The target was an integrase from Paracoccaceae.

Target sequence: MTKLNDSQLRKLKPTEKTQKIGDGLGLTFVLKPNGSRYWHFNYRWYGKQRTISFGTYPETSLKSARDQRTEAREFLAQKIDPSAERKNSNLAAREAEIAKVRADVHLEELNAD

Starting nanobody sequence: EVQLVESGGGLVQAGGFLRLSCELRGSPGFFYTMAWFRQAPGKEREFVAGMNYNGNAVEFVKGRFTISRDNAKSTVYLQMSSLKPEDTAIYFCARGLARRGMIGPESQDYWGRGTQVTVSS

A model of the two together, with the target as the first chain:
């Protein structure tokens, strides 16, 4: 079920108002008056409205935005909040980097003996 | 069904290069952490490199291995350079939920079958 195509997206021009055009199933193209173009995925989480940015257009293609929507909806089907997983992903990367630094320091201590 | 299919392993001389590939099937992987692990004979599986959905990479083999991804192909890569005999191992691609952490083998929910990398002196 697709409402958008690349031709439509490339022809859209900014106006004085923010334009929001849906592609269905929560995916929305947002065009701001200043020309900024974004992908938003809108969903509900325990009754509250939530929004995730999938990035700017054209850096995030229509196909990529749709693929991200698909995966986010799979998370929702599993009762996992896609917003929380993004936050956890950043934390996991930071924790892994800390673990590397600690391992390197420990190895240097052993070698100093 | 989620599947991880590794390729690109082989025999290479010390100082050489290899590029491993991991195709993600059944999931595009945008919201998961992706990681490479390796296991040498008689040793435990160990973290090599991982990447979050933002493309922030953590690489334990300092300066020699680089993780990257191509979301259009649902593929994660491990570029290996300046290979040494101690890099000889089976290399595994893994996917995990970020809330479980990146570096622990027990934190991963799907594994590839592995690809052998052998570095001769």
């Amino acid at each position: 079920m697709t409402k958008l195509n690349d031709s439509q997206l490339r022809k859209l021009k900014p106006t004085e108002k923010t334009q929001k055009i849906g592609d269905g199933l929560g995916l929305t193209f947002v065009l701001k008056p200043n020309g900024s173009r974004y992908w938003h995925f809108n969903y509900r989480w325990y009754g509250k409205q939530r929004t995730i940015s999938f990035g700017t257009y054209p850096e995030t293609s229509l196909k990529s935005a749709r693929d991200q929507r698909t995966e986010a909806r799979e998370f929702l089907a599993q009762k996992i909040d896609p917003s929380a997983e993004r936050k956890n992903s950043n934390l996991a990367a930071r924790e892994a980097e800390i673990a590397k630094v600690r391992a390197d320091v420990h190895l240097e201590e052993l070698n100093a003996d | 069904e989620v599947q991880l299919v590794e390729s690109g392993g082989g025999l290479v001389q010390a100082g050489g290069f290899l590029r491993l590939s991991c195709e993600l099937r059944g999931s595009p992987g945008f919201f998961y952490t992706m990681a490479w692990f390796r296991q040498a004979p008689g040793k435990e599986r160990e973290f090599v490199a991982g990447m979050n959905y933002n493309g922030n990479a953590v690489e334990f083999v300092k300066g020699r291995f680089t993780i990257s991804r191509d979301n259009a192909k649902s593929t994660v890569y491990l570029q290996m350079s300046s290979l040494k005999p101690e890099d000889t191992a089976i290399y595994f691609c893994a996917r995990g939920l970020a809330r479980r952490g990146m570096i622990g083998p027990e934190s991963q929910d799907y594994w590839g079958r592995g690809t052998q990398v052998t570095v001769s002196s």

All structures and mutation effects described here were inferred from computational predictions, not measured.

In trial 1, F31Y (numbered sequentially along the chain) left the nanobody a weaker predicted binder than the starting design, which remained the incumbent. Phe31, in the binder's CDR1 loop, had nestled among target Phe54, Glu71, Ala72, Phe75, Pro82 and Arg86. Tyrosine traded Phe54 for Glu85, and binder Ser27 lost its hydrogen bond to target Glu71. The added hydroxyl probably suited this partly nonpolar pocket poorly.

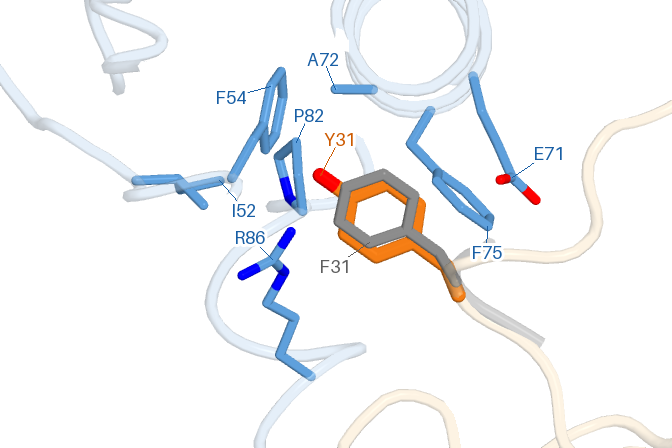
F31Y is shown near target Phe54, Glu71, Phe75 and Arg86, with the old side chain gray, the new one orange and target residues blue. Only one of the repeated predictions is pictured each time, with dashes for its possible hydrogen bonds; the text goes by what most predictions agree on, which may be fewer bonds.

Under N54R/L97I, in trial 2, the modelled interface became weaker. The binder adopted a different pose. In its CDR2, Asn54 had hydrogen-bonded to target Asn90, whereas arginine bonded to the backbone of Ala84. In its CDR3, Leu97 had rested on target Phe75, whereas isoleucine met Ser64 and Gln68. Either mutation could have caused the move.

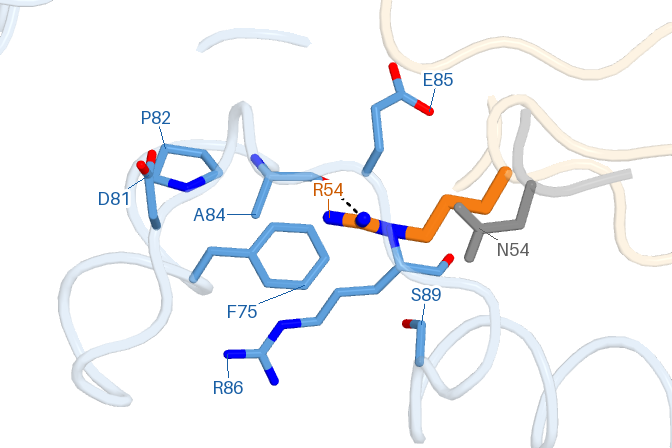
N54R is shown near target Ala84, Glu85 and Arg86, with the old binder superimposed on the new pose.

Carrying F31L, in trial 3, the binder was predicted to attach more firmly, and this design became the incumbent. Leucine kept the backbone hydrogen bond to target Glu71 and the packing against Ala72, Phe75, Pro82 and Arg86. Contact with target Phe54 passed to binder Phe30, while some packing elsewhere lapsed. Read alongside the tyrosine result, this suggested that the pocket preferred a smaller, wholly nonpolar side chain.

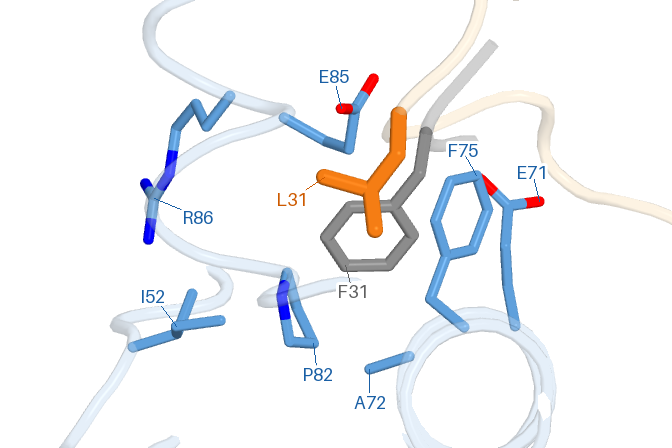
F31L is shown among target Glu71, Ala72, Phe75, Pro82 and Arg86.

In trial 4, L31K/N52F left the nanobody a far weaker predicted binder, with no reliable placement on the target. Lysine put a charge where binder Leu31 had met nonpolar target Ala72 and Phe75. Phenylalanine removed the amide of binder Asn52, a CDR2 residue that had hydrogen-bonded to target Asn90 and the Ser89 backbone. Both changes were plausibly costly, but their effects could not be separated.

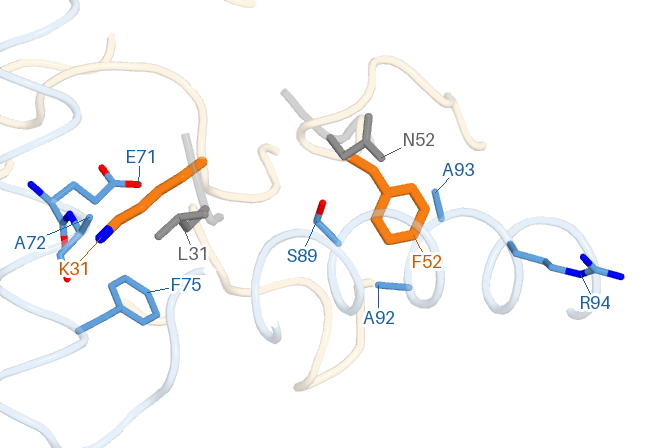
L31K/N52F is overlaid on the incumbent's pose near target Ala72, Phe75 and Ser89.

Under M102S, in trial 5, the computed interface became much weaker, and the pose was uncertain. Met102, in the binder's CDR3, had lain across target Ala92, Ala93 and Ala96. Alanines along a helix present a surface of methyl groups, and serine was probably too short and polar to cover it.

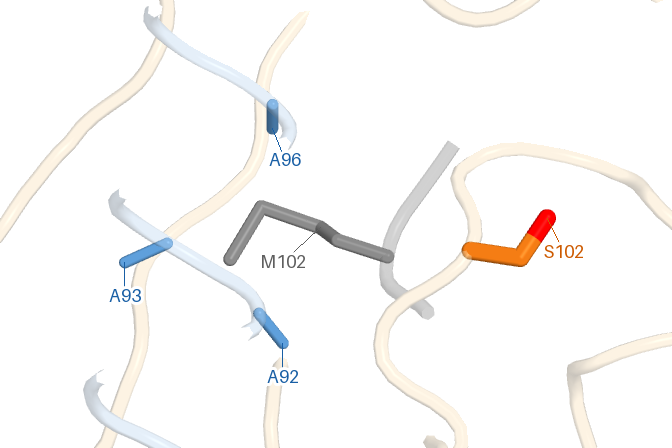
M102S is overlaid on the incumbent's pose beside target Ala92, Ala93 and Ala96.

Carrying A57T, in trial 6, the binder was expected to attach with about equal firmness, and the mutation was not kept. Alanine and threonine at this CDR2 position both only grazed target Glu97, which probably explained the indifference. Contacts shifted elsewhere without net benefit: binder Tyr53 gained a hydrogen bond to target Arg86, for example, while binder Leu31 lost touch with it.

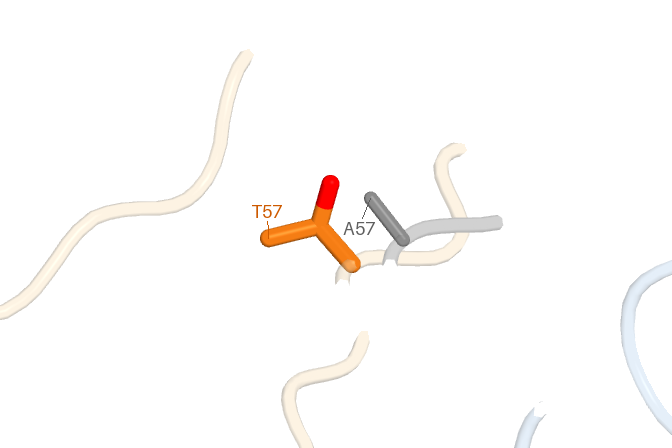
A57T is shown with no target residue near enough to draw.

In trial 7, Y32D/N52W made the nanobody a much weaker predicted binder that could not be placed with confidence. Binder Tyr32, in CDR1, had leaned on target Glu71 and Phe75, so aspartate removed a ring and may have been repelled by the glutamate. Tryptophan meanwhile replaced the small, polar binder Asn52 with considerable bulk beside target Ser89. Neither could be blamed individually.

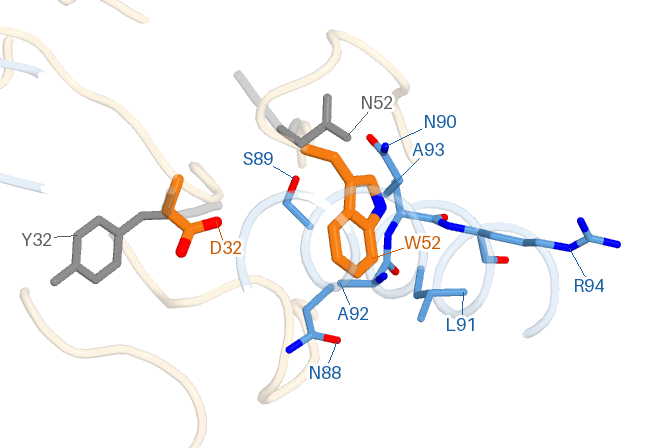
Y32D/N52W is overlaid on the incumbent's pose near target Ser89, Asn90 and Ala93.

Under A98F, in trial 8, the modelled interface became far weaker, and no dependable pose emerged. Ala98, in the binder's CDR3, had sat against target Asn88 and Ser89. A methyl group lets a loop approach a helix closely, and there was probably no room for a phenyl ring.

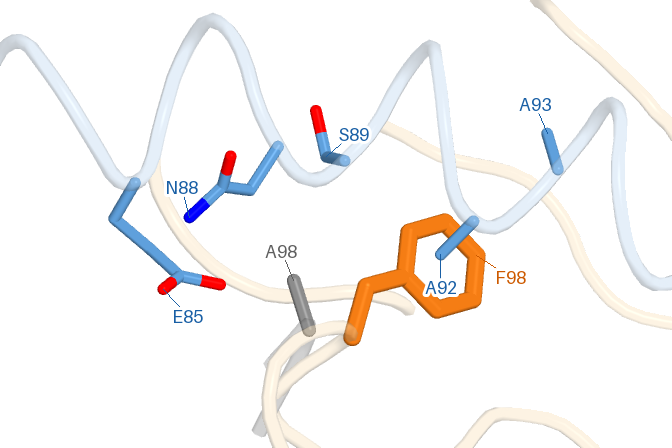
A98F is shown beside target Glu85, Asn88 and Ser89.

Carrying Y32H, in trial 9, the binder was predicted to attach less firmly. Histidine preserved tyrosine's packing against target Glu71 and Phe75 and even added a hydrogen bond to Glu71. However, binder Ser27 lost its own bond to that glutamate, and binder Asn52 lost its bond to the target's Ser89 backbone. The new hydrogen bond apparently did not repay those losses or the smaller ring.

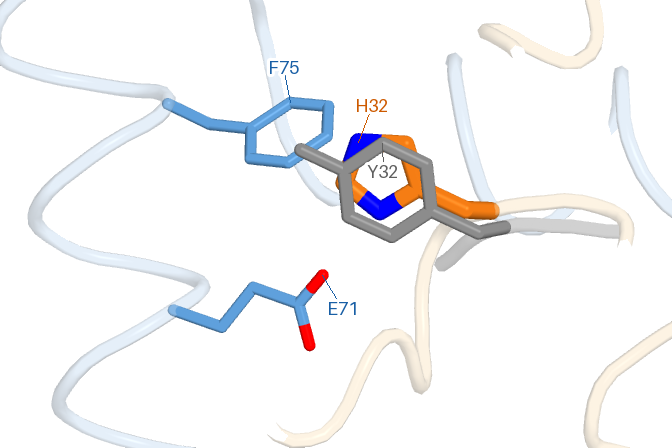
Y32H is shown against target Glu71 and Phe75.

In trial 10, I103T left the nanobody a weaker binder in the prediction. Threonine at this CDR3 position still touched target Ala96, as isoleucine had, but binder Val58 parted from target Glu97, and binder Leu31 from target Arg86. A smaller, more polar side chain was probably a poorer partner for the alanine surface.

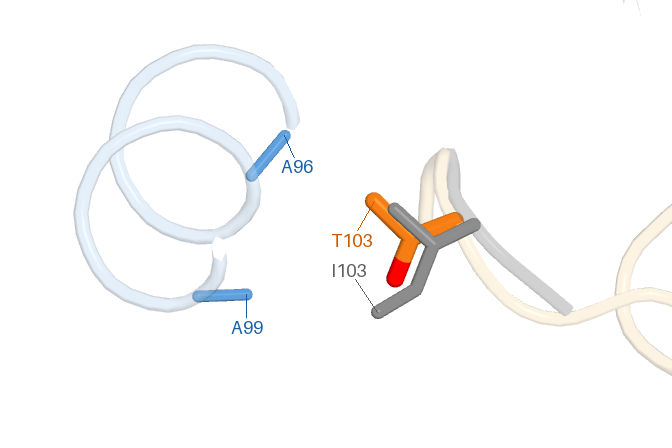
I103T is shown beside target Ala96 and Ala99.

Under F30L, in trial 11, the predicted interface became stronger, and the mutation joined F31L in the incumbent. Binder Phe30, in CDR1, had contacted target Phe54, Gln68 and Glu71; leucine retained only the Gln68 packing and the backbone hydrogen bond to Glu71. Binder Leu31 exchanged target Pro82 and Arg86 for Gln68. Binder Asn52 reached target Ala93 but lost its bond to Asn90, and binder Tyr53 bonded to target Arg86. The smaller residue may have let the loops settle better, though these exchanges did not clearly explain the gain.

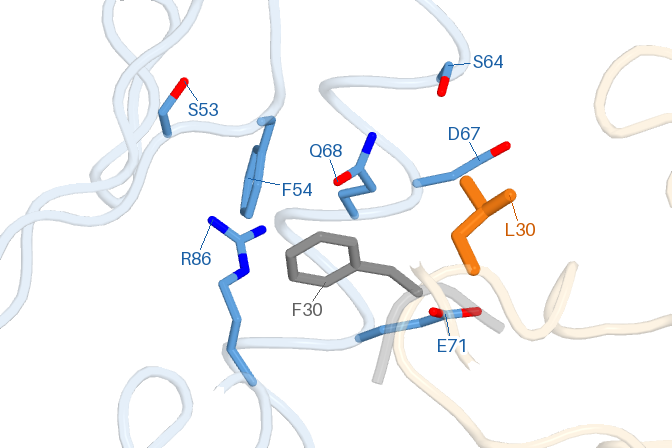
F30L is shown near target Phe54, Asp67, Gln68 and Glu71.

Carrying T33H, in trial 12, the binder was expected to hold the target less firmly. Neither threonine nor histidine at this CDR1 position made lasting contact with the target, so the contacts offered no explanation. The larger residue might have disturbed the binder's own loop packing.

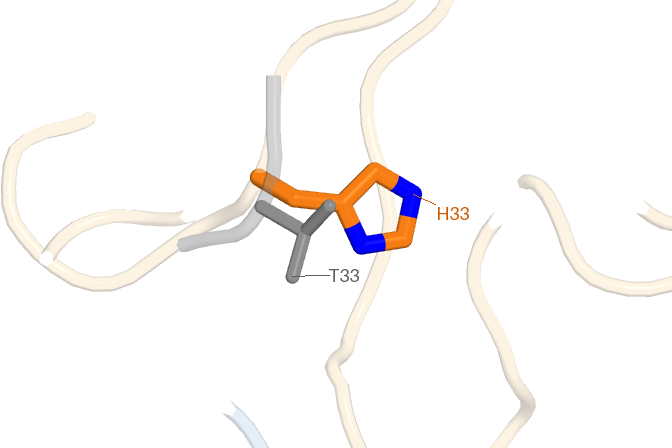
T33H is shown with no target residue within drawing distance.

In trial 13, M102L left the nanobody about as good a predicted binder, and methionine stayed. Leucine covered target Ala92 and Ala96 but no longer reached Ala93. Set against the serine result, this suggested that the position needed a nonpolar side chain of moderate size, with no special requirement for sulfur.

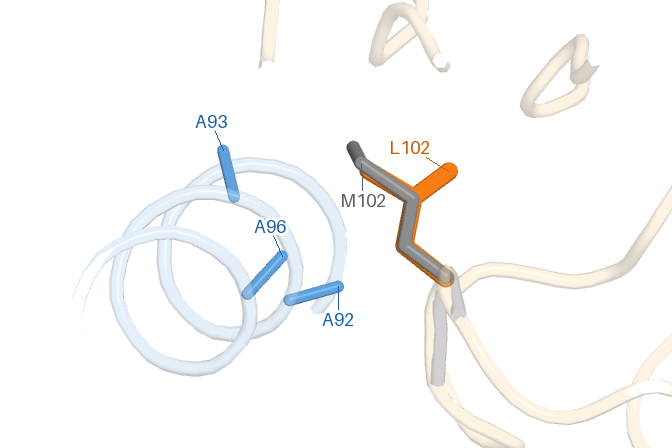
M102L is shown against target Ala92, Ala93 and Ala96.

Under L30Y, in trial 14, the computed interface became far weaker. Binder Leu30 had touched target Gln68 and bonded through its backbone to Glu71, but the pose shifted and tyrosine found no stable partner. Binder Leu31 also lost target Gln68, and the binder's framework residue Phe60 lost target Ala99. As at binder position 31, leucine seemed to fit better than either aromatic residue.

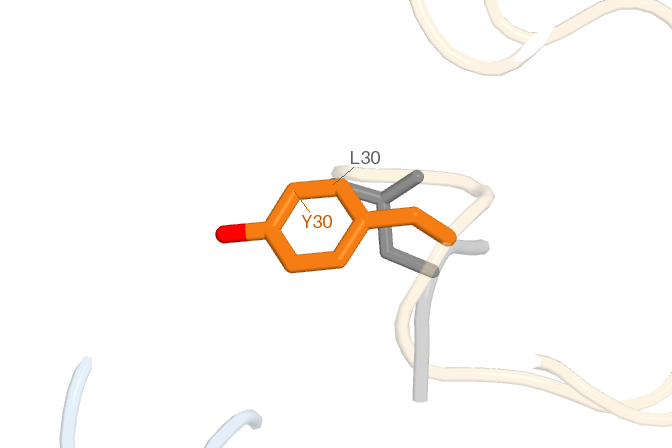
L30Y is shown with the old binder superimposed on the new pose and no target residue close enough to draw.

Carrying A98L/R99K, in trial 15, the binder was predicted to attach much less firmly, and its placement was unresolved. Both original CDR3 residues had made backbone hydrogen bonds to target Glu85, with the alanine against Asn88 and Ser89 and the arginine along Ile80, Glu85 and Asn88. Crowding by leucine would agree with the A98F result, but lysine's shorter reach could also have contributed.

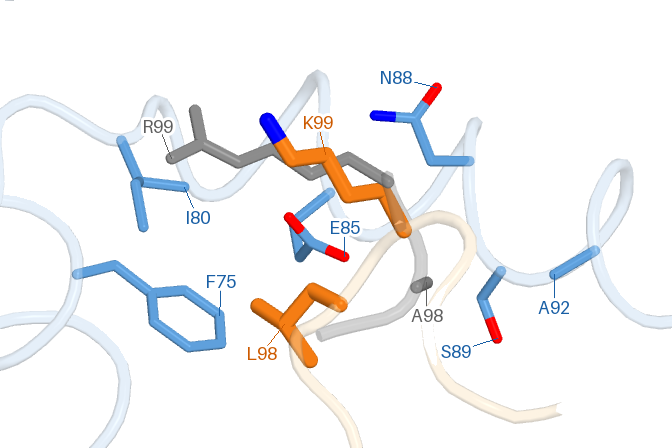
A98L/R99K is overlaid on the incumbent's pose near target Ile80, Glu85, Asn88 and Ser89.

In trial 16, Y53V/I103L left the nanobody a stronger predicted binder, and both mutations entered the incumbent. In CDR2, valine gave up tyrosine's hydrogen bond and packing with target Arg86 but kept the backbone bond and packing with Ser89. In CDR3, leucine met target Ala96 as isoleucine had, preserving the nonpolar character that threonine had reduced. Binder Val58 also gained contact with target Lys100. The binder may have seated better along the helix, but neither mutation could be credited alone.

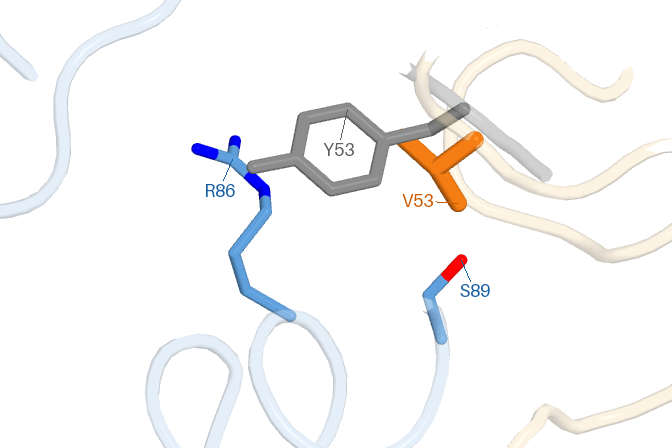
Y53V is shown beside target Arg86 and Ser89.

Under P28S, in trial 17, the modelled interface became neither clearly stronger nor weaker, so proline was retained. Binder Pro28, in CDR1, had rested against target Asp67 and Glu71. Serine kept the Asp67 contact and hydrogen-bonded to Glu71 through both backbone and side chain, while binder Tyr32 gained a bond to target Glu74. Such bonds compete with water, which may be why they brought no evident advantage.

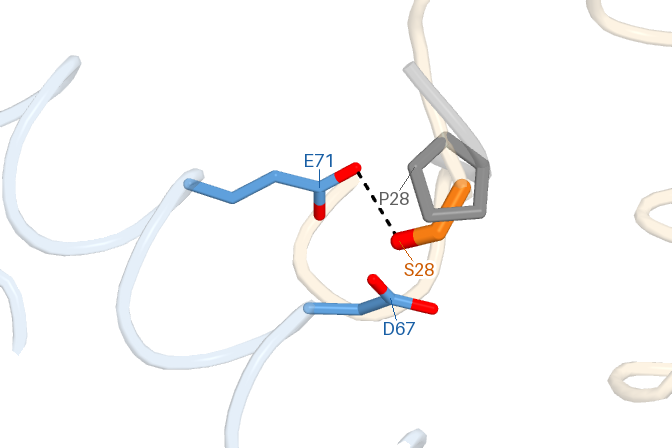
P28S is shown beside target Asp67 and Glu71.

Carrying L30Y/M102W, in trial 18, the binder was expected to attach far less firmly. This time binder Tyr30 kept the backbone bond to target Glu71 and touched Asp67 and Gln68. Tryptophan covered target Ala92 and Ala93 but missed Ala96, which methionine had reached. Binder Val53 lost its backbone bond to target Ser89, although binder Asn52 gained a bond to that serine. Because L30Y had been very damaging alone, tryptophan's share remained unclear.

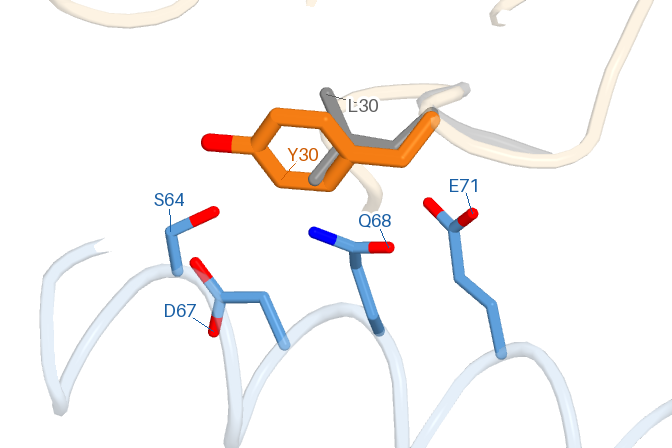
L30Y is shown near target Ser64, Asp67, Gln68 and Glu71.

The best design overall was the incumbent from trial 16, carrying F30L/F31L/Y53V/I103L. It was predicted to bind far better than the starting nanobody, and its interface was modelled with confidence.

Final sequence: EVQLVESGGGLVQAGGFLRLSCELRGSPGLLYTMAWFRQAPGKEREFVAGMNVNGNAVEFVKGRFTISRDNAKSTVYLQMSSLKPEDTAIYFCARGLARRGMLGPESQDYWGRGTQVTVSS

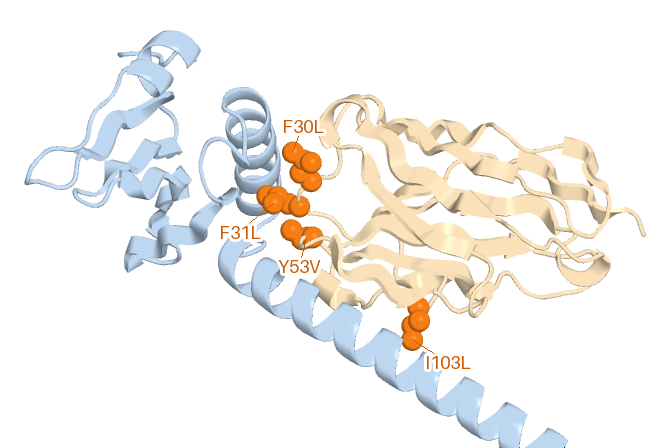
The final complex is shown with the target pale blue, the binder pale orange and the side chains that differ from the start as orange spheres.

Taken together, the predictions favored a binder that met this target's helices with moderately sized nonpolar side chains, supported by hydrogen bonds. In CDR1, binder Ser27 and the backbone of residues 29 to 31 held target Glu71. Leucine was the best residue tried at binder positions 30 and 31, facing the target patch of Gln68, Ala72 and Phe75, while binder position 32 did better with tyrosine than histidine.

In CDR2, the favored design kept the small, polar Asn52 and Asn54 to bond with target Ser89 and Asn90, and valine sufficed at binder position 53 when paired with Leu103. In CDR3, the predictions favored tiny Ala98 against target Asn88 and Ser89, with its neighbors Leu97 and Arg99 reaching target Ile80. The target's Ala92, Ala93 and Ala96 surface suited methionine or leucine at binder position 102 and an aliphatic residue at 103. Binder Val58 and Phe60 extended the contact to target Lys100, though neither was varied.

The predictions argued against tyrosine at binder positions 30 and 31, histidine at 33, bulk at 98, and small polar residues at 102 and 103. Charges at 31 or 32 and large rings at 52 were also suspect, but appeared only in paired mutations. Extra hydrogen bonds alone did not reliably improve predicted binding.